# Tuning a minibinder against the acetylase RimI

The surface that the binder covered on RimI, the ribosomal protein S18 acetylase from Geodermatophilaceae, centred on a helix with exposed aromatic and aliphatic side chains. A strand and a proline-containing loop lay along one side, a second helix along the other, and charged residues dotted the rim.

Target sequence: MRPLQVSDTFLRRVATWLNVNWCRQRFTLAQVDDDPHLAAYYRSVPDFGFVSTIGSEPTGVVWATTFPADAPGYGFVRADVPELSVCVLPGYRGAGLGARLMEAALTEARRRSLGALSLSVEEGNPARHLYERLGFAPADPSGRPGTLVLWLRDVPG

The starting binder was a helical miniprotein of 65 residues: MEEKIKVLTKKEFKILKKMMNQNPQDWTKEQNSFLFNLFKKLVEEYGMTDDEVFELMEEVKKSKR

Co-folded model of the target and the binder:
């Protein structure tokens, strides 16, 4: 696993496209690219991220994006809470790679002393089980129902 | 414009067109490897940007070749 680099923007574009089509083919690449709310996930400069690899070849990606309140992402909580995106490429699923990517992101977020991380997960998406196991929970009953947050407070004992 | 399609070999074009016309959730490990190796080639050898590679993928999808 390696840190995310500027050259990985194409990987994030593909990942965003795969993520919005998790249940069925809903959006073409062109439709994702033409939608500023979706394209912001790969056109914004990421706060941090990681790429899982076999050799030099990517197998998955996780990254954190800070969205402004006037142009929020789908998992927006607050301007100081970065939103995570995670994608395991087709063919590499079912081996715990998503958990490993998420754990790397959480470790980095704690190293940066972040207060929280958020994400968006649509109803019925089985990835919700992973996020809940990691401690992500609904952010606000009045907000988007798939917006989950993890508070990164270190509490000994 | 089809000018950028000409940088693809016949084999590269055929594989990419198949990938762009199938459900991407069904891409094999070999197809993933192909795509990211092709991307690296197009950037490093032909100086293409991410946007130009994306446009090429859309042009290949739309092509009647």
């Amino acid at each position: 696993m390696r840190p995310l680099q500027v050259s990985d923007t194409f990987l994030r574009r593909v990942a965003t496209w795969l993520n919005v089509n998790w249940c069925r083919q809903r959006f073409t690449l062109a439709q994702v690219d033409d939608d500023p709310h979706l394209a912001a996930y790969y056109r914004s400069v990421p706060d941090f991220g990681f790429v899982s690899t076999i050799g030099s070849e990517p197998t998955g990606v996780v990254w954190a994006t800070t969205f402004p309140a006037d142009a929020p992402g789908y998992g927006f909580v607050r301007a100081d809470v970065p939103e995570l995106s995670v994608c395991v490429l087709p063919g590499y699923r079912g081996a715990g790679l998503g958990a490993r990517l998420m754990e790397a992101a959480l470790t980095e977020a704690r190293r940066r002393s972040l207060g929280a991380l958020s994400l968006s997960v649509e109803e019925g998406n089985p990835a919700r089980h992973l996020y809940e196991r990691l401690g992500f929970a609904p952010a606000d009953p009045s907000g988007r129902p798939g917006t989950l947050v993890l508070w990164l407070r270190d509490v000994p004992g | 414009m089809e000018e950028k399609i000409k940088v693809l070999t016949k084999k590269e074009f055929k594989i990419l067109k198949k990938m762009m016309n199938q459900n991407p959730q069904d891409w094999t490990k070999e197809q993933n490897s192909f795509l990211f190796n092709l991307f690296k080639k197009l950037v490093e050898e032909y100086g293409m940007t991410d946007d130009e590679v994306f446009e090429l993928m859309e042009e290949v999808k739309k092509s009647k070749r």

All structures and binding outcomes here were computational predictions, and none was measured. Each candidate was made from the best design so far, called the template, and compared with it.

## Candidate 1: Phe36Ile

Phe36, on the binder's second helix, sat among the target's Phe10, Leu11, Val14, Pro58 and Leu89. With isoleucine there, the candidate was predicted to bind far more weakly. Ile36 reached only Pro58, and binder Asp50 stopped packing against target Phe10. The short, branched side chain probably could not fill this hydrophobic pocket.

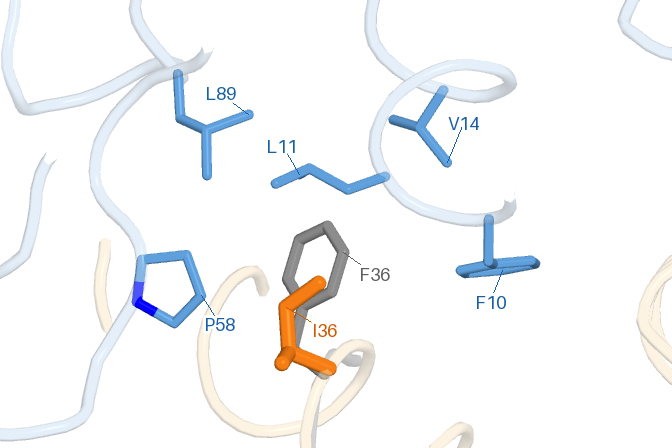
Phe36Ile, with the old side chain in gray, the new one in orange, and target Phe10, Leu11, Val14, Pro58 and Leu89 in blue. Dashes in these pictures mark polar contacts in a single prediction; the text follows the consensus of the predictions, so the two can differ.

## Candidate 2: Asn23His

Asn23, in the loop after the binder's first helix, only grazed target Gln25. Histidine left predicted binding about the same and was not kept. It lay against target Arg24 and Gln25 and hydrogen-bonded to the latter's backbone, but these contacts apparently added little.

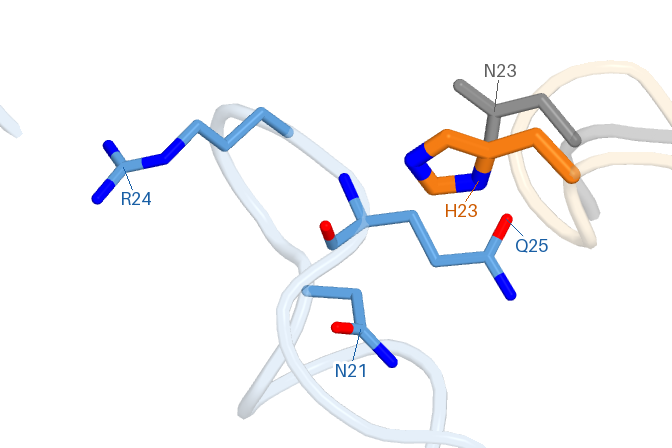
Asn23His beside target Asn21, Arg24 and Gln25.

## Candidate 3: Pro24Lys

Pro24, in the same binder loop, rested on target Trp17 and Leu18. The lysine version was a poorer predicted binder. Lys24 kept both partners and added a hydrogen bond to target Gln25, and nearby residues gained contacts, although binder Phe54 left target Ala30. The contacts did not readily explain the loss; a charge beside hydrophobic residues may have been costly.

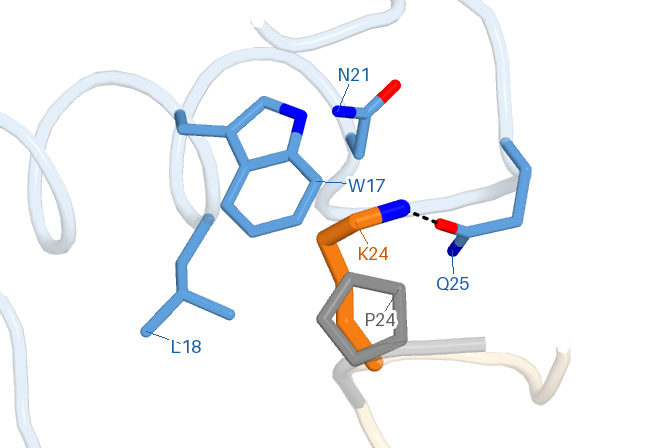
Pro24Lys with target Trp17, Leu18, Asn21 and Gln25.

## Candidate 4: Lys61Asn

Lys61, late in the binder's third helix, brushed target Thr28. Asparagine made no appreciable difference to predicted binding, and the template stood. Asn61 had no lasting contact with the target, as might be expected of a peripheral position.

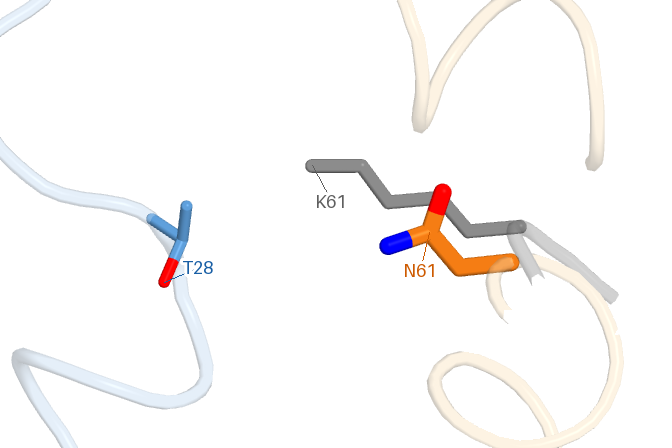
Lys61Asn near target Thr28.

## Candidate 5: Pro24Ala, Gln25Ile and Val53Ala

Binder Pro24 lay on target Trp17 and Leu18, and binder Val53 on target Phe10. The binder's Gln25 hydrogen-bonded to target Arg93 and the backbone of Leu18 and Asn21. Mutating all three gave a much poorer predicted binder. Ala24 kept only Trp17, Ile25 made none of the hydrogen bonds, and Ala53 fell short of Phe10. Any of these losses could have contributed.

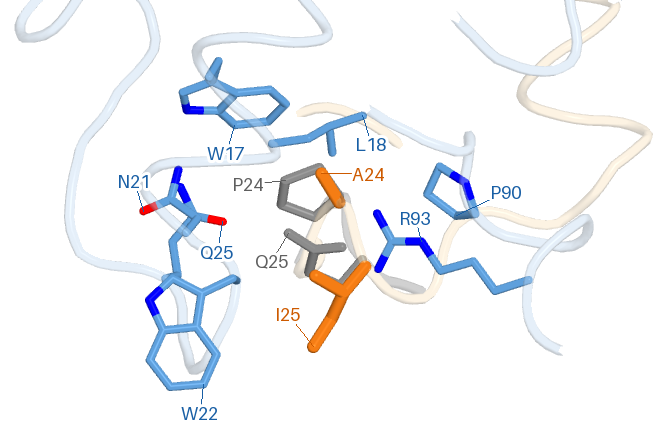
Pro24Ala and Gln25Ile among target Trp17, Leu18, Asn21 and Arg93.

## Candidate 6: Gln25Glu

This mutation placed a carboxylate where binder Gln25 had bridged target Arg93 and the backbone of Leu18 and Asn21. Predicted binding was essentially unchanged, so glutamine stayed. Glu25 formed a salt bridge with Arg93, which plausibly offset the lost backbone hydrogen bonds.

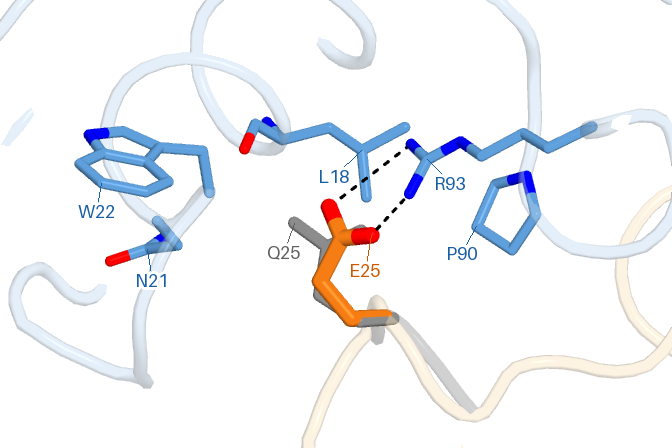
Gln25Glu with target Leu18, Asn21 and Arg93.

## Candidate 7: Met57Gln

Met57, on the binder's third helix, leaned against target Phe10. The glutamine candidate was predicted to bind far more weakly. No reliable model of the complex emerged, so its contacts were unknown, but a polar amide probably suited the hydrophobic cluster around Phe10 poorly.

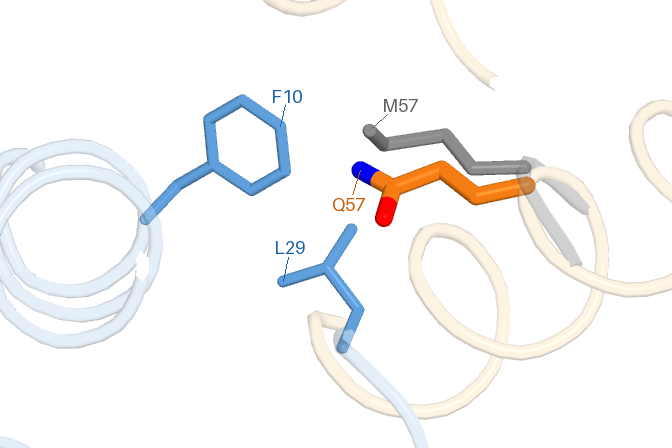
Met57Gln laid onto the template's pose, with target Phe10 and Leu29.

## Candidate 8: Pro24Lys, Phe39Ile and Glu58Leu

In the template, Pro24 touched target Trp17 and Leu18, Phe39 touched target Phe10, and Glu58 skimmed target Leu29 and Ala30. The triple mutant was a far poorer predicted binder and could not be placed on the target with confidence. Lys24 had already been unfavorable alone, and removing an aromatic ring beside Phe10 may have compounded that.

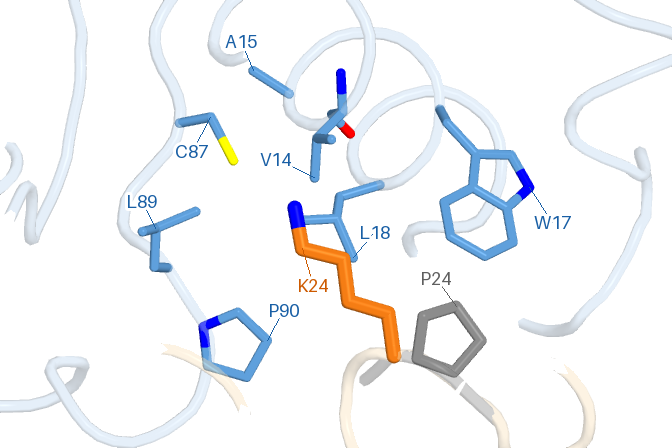
Pro24Lys laid onto the template's pose, with target Val14, Trp17, Leu18 and Pro90.

## Candidate 9: Phe36Met

Methionine replaced the binder ring that sat among target Phe10, Leu11, Val14, Pro58 and Leu89. This candidate was predicted to bind more weakly. Met36 held on to Phe10, Leu11 and Pro58 but missed Val14 and Leu89. Its longer chain seemed to fill more of the pocket than isoleucine had, consistent with the smaller penalty.

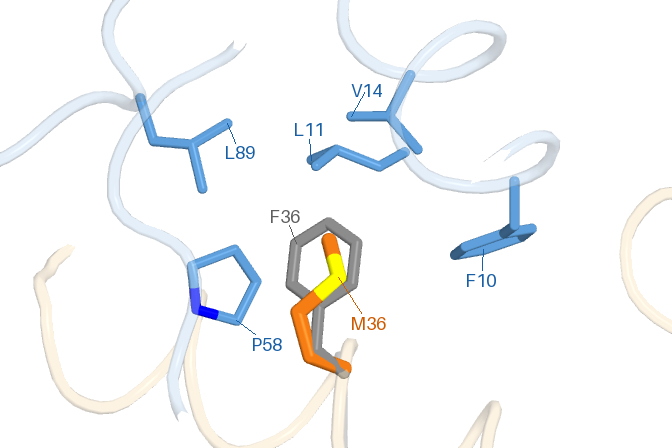
Phe36Met among target Phe10, Leu11, Val14, Pro58 and Leu89.

## Candidate 10: Phe36Leu, Asn37Tyr and Glu58Arg

Besides the pocket residue Phe36, this candidate changed binder Asn37, in light contact with target Glu57, and binder Glu58, at the edge of target Leu29 and Ala30. The result was a poorer predicted binder. Leu36 retained only target Pro58, Tyr37 found no steady partner, and Arg58 lay on Ala30. An underfilled pocket was the likeliest cause, though leucine was never tested alone.

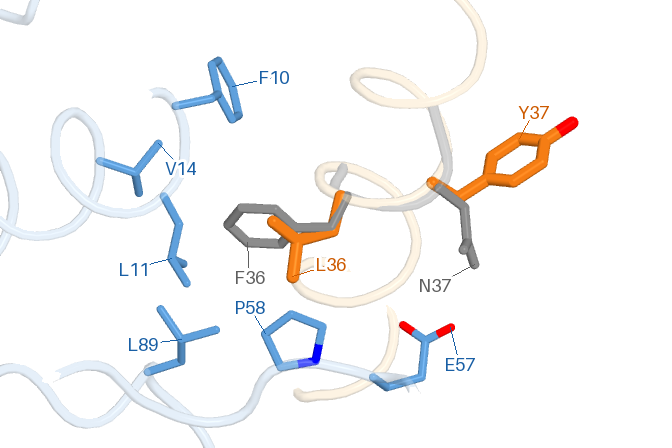
Phe36Leu and Asn37Tyr with target Phe10, Val14, Glu57, Pro58 and Leu89.

## Candidate 11: Val53Leu, Phe54Glu and Glu58Lys

Along the binder's third helix, Val53 met target Phe10, Phe54 covered target Arg13, Leu29, Ala30 and Asp33, and Glu58 just reached Leu29 and Ala30. With all three mutated, predicted binding was much weaker, and the model gave no trustworthy arrangement. A carboxylate at binder position 54, close to target Leu29 and the acidic Asp33, was one plausible cause.

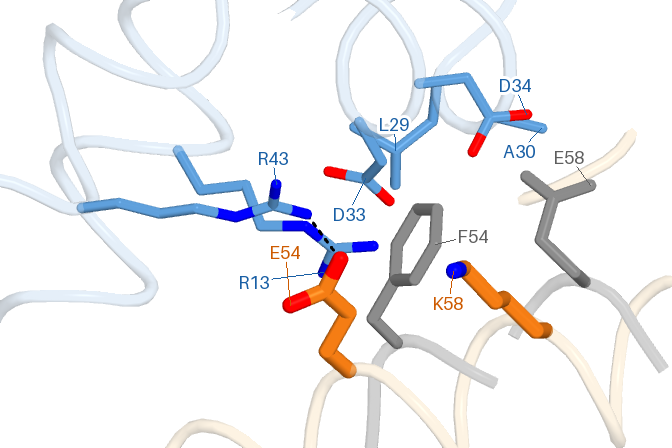
Phe54Glu and Glu58Lys with target Arg13, Leu29, Ala30 and Asp33.

## Candidate 12: Glu58Val

Binder Glu58, with its marginal contact to target Leu29 and Ala30, was now mutated alone. The candidate was predicted to bind about as tightly as the template and was set aside. Val58 settled on Ala30 while binder Phe54 lost that contact, perhaps an even trade.

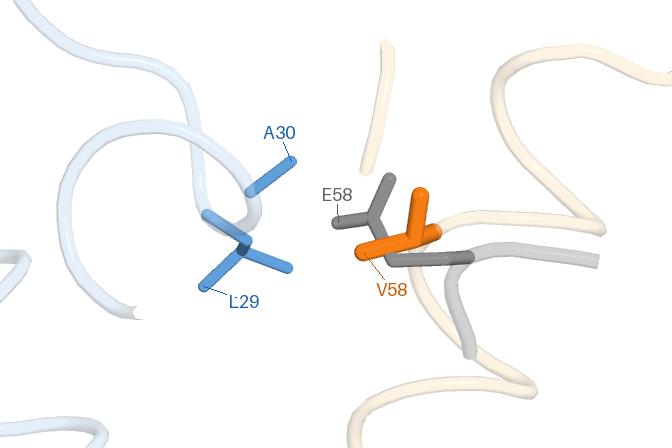
Glu58Val beside target Leu29 and Ala30.

## Candidate 13: Asn23Leu, Lys29Thr and Phe54Gln

The template's Asn23 grazed target Gln25, its Lys29 lay along target Gly91 and Tyr92, and its Phe54 covered target Arg13, Leu29, Ala30 and Asp33. These mutations produced a far poorer predicted binder, whose position on the target was uncertain. As in candidate 11, a polar side chain at binder position 54 was a suspect, but its effect was not isolated.

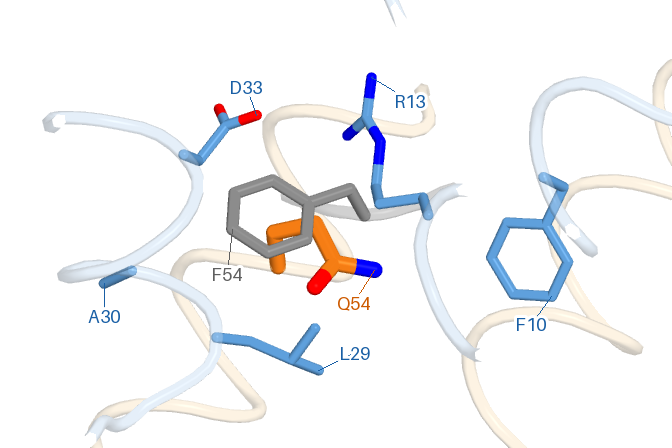
Phe54Gln laid onto the template's pose, with target Phe10, Arg13, Leu29, Ala30 and Asp33.

## Candidate 14: Phe54Trp

Here tryptophan replaced the binder ring facing target Arg13, Leu29, Ala30 and Asp33. The candidate was predicted to bind more tightly and became the template. Trp54 gave up Ala30 but extended to target Phe10, Val14 and Trp17, and hydrogen-bonded to the backbone of Leu29. The indole's broader surface and NH donor probably outweighed a new close approach between like charges, binder Asp51 and target Asp33.

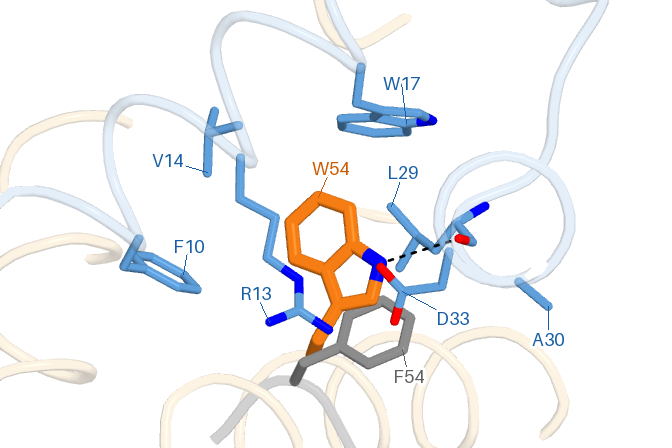
Phe54Trp among target Phe10, Arg13, Val14, Trp17, Leu29 and Asp33.

## Candidate 15: Gln25Trp, Trp27Ile and Leu35Phe

Binder Gln25 hydrogen-bonded to target Leu18, Asn21 and Arg93, binder Trp27 touched target Trp17 and Pro90, and binder Leu35 met target Phe10. Predicted binding fell far below that of the new template. Trp25 kept only the hydrogen bond to Asn21, and Ile27 lost Trp17. Phe35 still touched Phe10, but binder Phe36 lost target Phe10 and Val14, suggesting that the mutations had together disturbed its seat in the pocket.

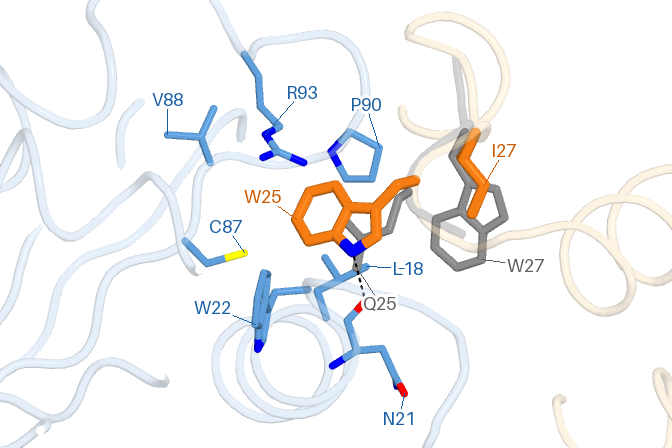
Gln25Trp and Trp27Ile with target Leu18, Asn21, Pro90 and Arg93.

## Candidate 16: Pro24Leu, Phe39His and Trp54Ala

In this template, Pro24 touched target Trp17, Leu18 and Gln25, Phe39 touched target Phe10, and Trp54 spanned the target from Phe10 and Trp17 to Leu29 and Asp33. The candidate was a better predicted binder, and all three mutations were carried forward.

Leu24 kept proline's partners and gained a hydrogen bond from its backbone to target Gln25, possibly through the NH that proline lacks. His39 stayed on Phe10, while Ala54 touched only target Arg13 and Leu29. Binder Asn32 and Leu35 gained packing against target Leu89 and Val14, respectively, and binder Asp51 no longer sat close to target Asp33. These gains may have outweighed the lost indole, but no single mutation could be credited.

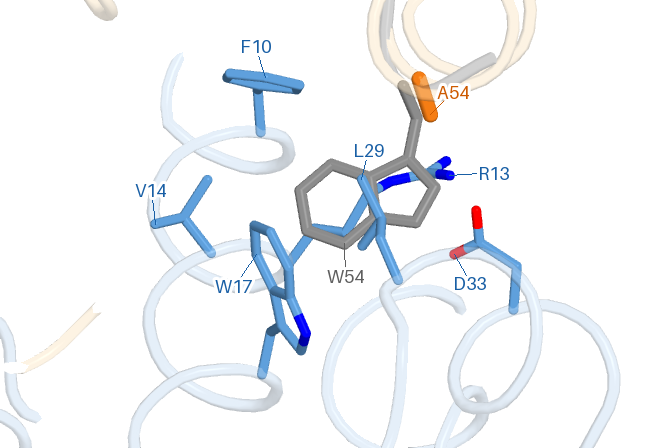
Trp54Ala with target Phe10, Arg13, Val14, Trp17, Leu29 and Asp33.

## Candidate 17: Lys29Arg

Lys29, early in the binder's second helix, lay along target Gly91 and Tyr92. Arginine gave a comparable predicted binder and was not adopted. It kept both contacts and added a hydrogen bond to the Gly91 backbone, which perhaps did little more than replace one to water.

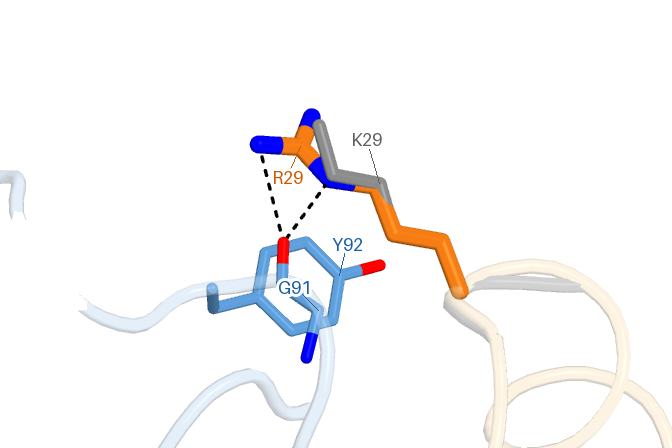
Lys29Arg beside target Gly91 and Tyr92.

## Candidate 18: Gln25Val, Lys29Thr and Lys61Tyr

The binder's Gln25 hydrogen-bonded to target Leu18, Asn21 and Arg93, its Lys29 touched target Gly91 and Tyr92, and its Lys61 brushed target Thr28. Predicted binding hardly moved, and the template was retained. Val25 lost the hydrogen bonds, Thr29 kept lysine's partners, and Tyr61 rested on Thr28. Extra packing by binder Leu24 and Trp27 may have compensated, so the glutamine appeared dispensable in this setting.

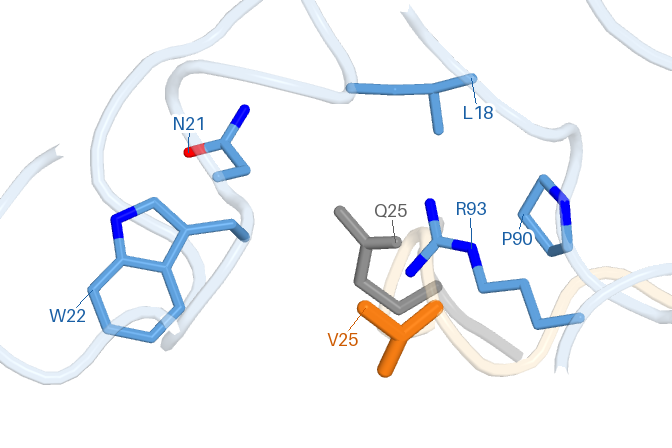
Gln25Val with target Leu18, Asn21, Trp22, Pro90 and Arg93.

## Candidate 19: Asn32Thr, Val53Thr and Ala54Trp

Binder Asn32 touched target Leu89 and hydrogen-bonded to the Pro90 backbone, binder Val53 met target Phe10, and binder Ala54 met target Arg13 and Leu29. The candidate was predicted to bind about as tightly as the template, which remained in place. Both threonines preserved the old contacts, and Thr32 added target Tyr92. Trp54 regained its broad footprint, but binder Asp51 again approached target Asp33. That repulsion, or a cost from the threonines, may have cancelled any gain.

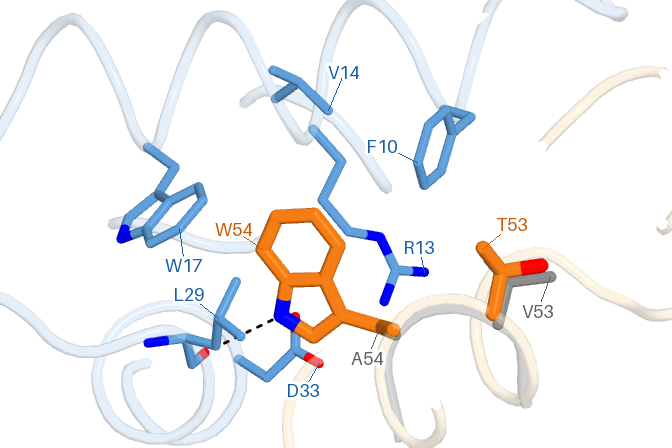
Ala54Trp and Val53Thr among target Phe10, Arg13, Trp17, Leu29 and Asp33.

## The final design

The best design was candidate 16, predicted to bind far more tightly than the starting binder, with a confidently modelled interface. Its net mutations were Pro24Leu, Phe39His and Phe54Ala, the last reached by way of tryptophan.

Final sequence: MEEKIKVLTKKEFKILKKMMNQNLQDWTKEQNSFLFNLHKKLVEEYGMTDDEVAELMEEVKKSKR

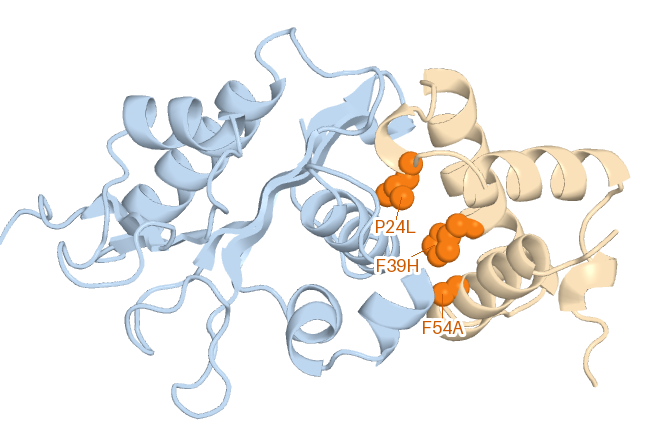
The whole final complex, with the target in pale blue, the binder in pale orange, and side chains that differ from the start as orange spheres.

## What this surface of RimI wanted

The predictions favored a largely hydrophobic collar around target Phe10, supplied by binder positions 35, 36, 39, 53 and 57. The clearest preferences were for phenylalanine at 36, reaching across to target Pro58 and Leu89, and for methionine over glutamine at 57. Histidine at 39 and threonine at 53 were accommodated alongside other mutations.

In the binder's loop, the favored design placed Leu24 against target Trp17 and Leu18, and Trp27 against target Trp17 and Pro90. Binder position 54 did better with tryptophan than phenylalanine, yet alanine served in the company of Leu24 and His39, so bulk was not essential there. Extra contacts from binder positions 23, 29, 58 and 61 brought no evident predicted gain.

The predictions argued against aliphatic side chains at binder position 36, a polar amide at 57 and lysine at 24. Glutamate or glutamine at 54 and isoleucine at 27 or 39 also looked worth avoiding, though those warnings came only from combined mutations.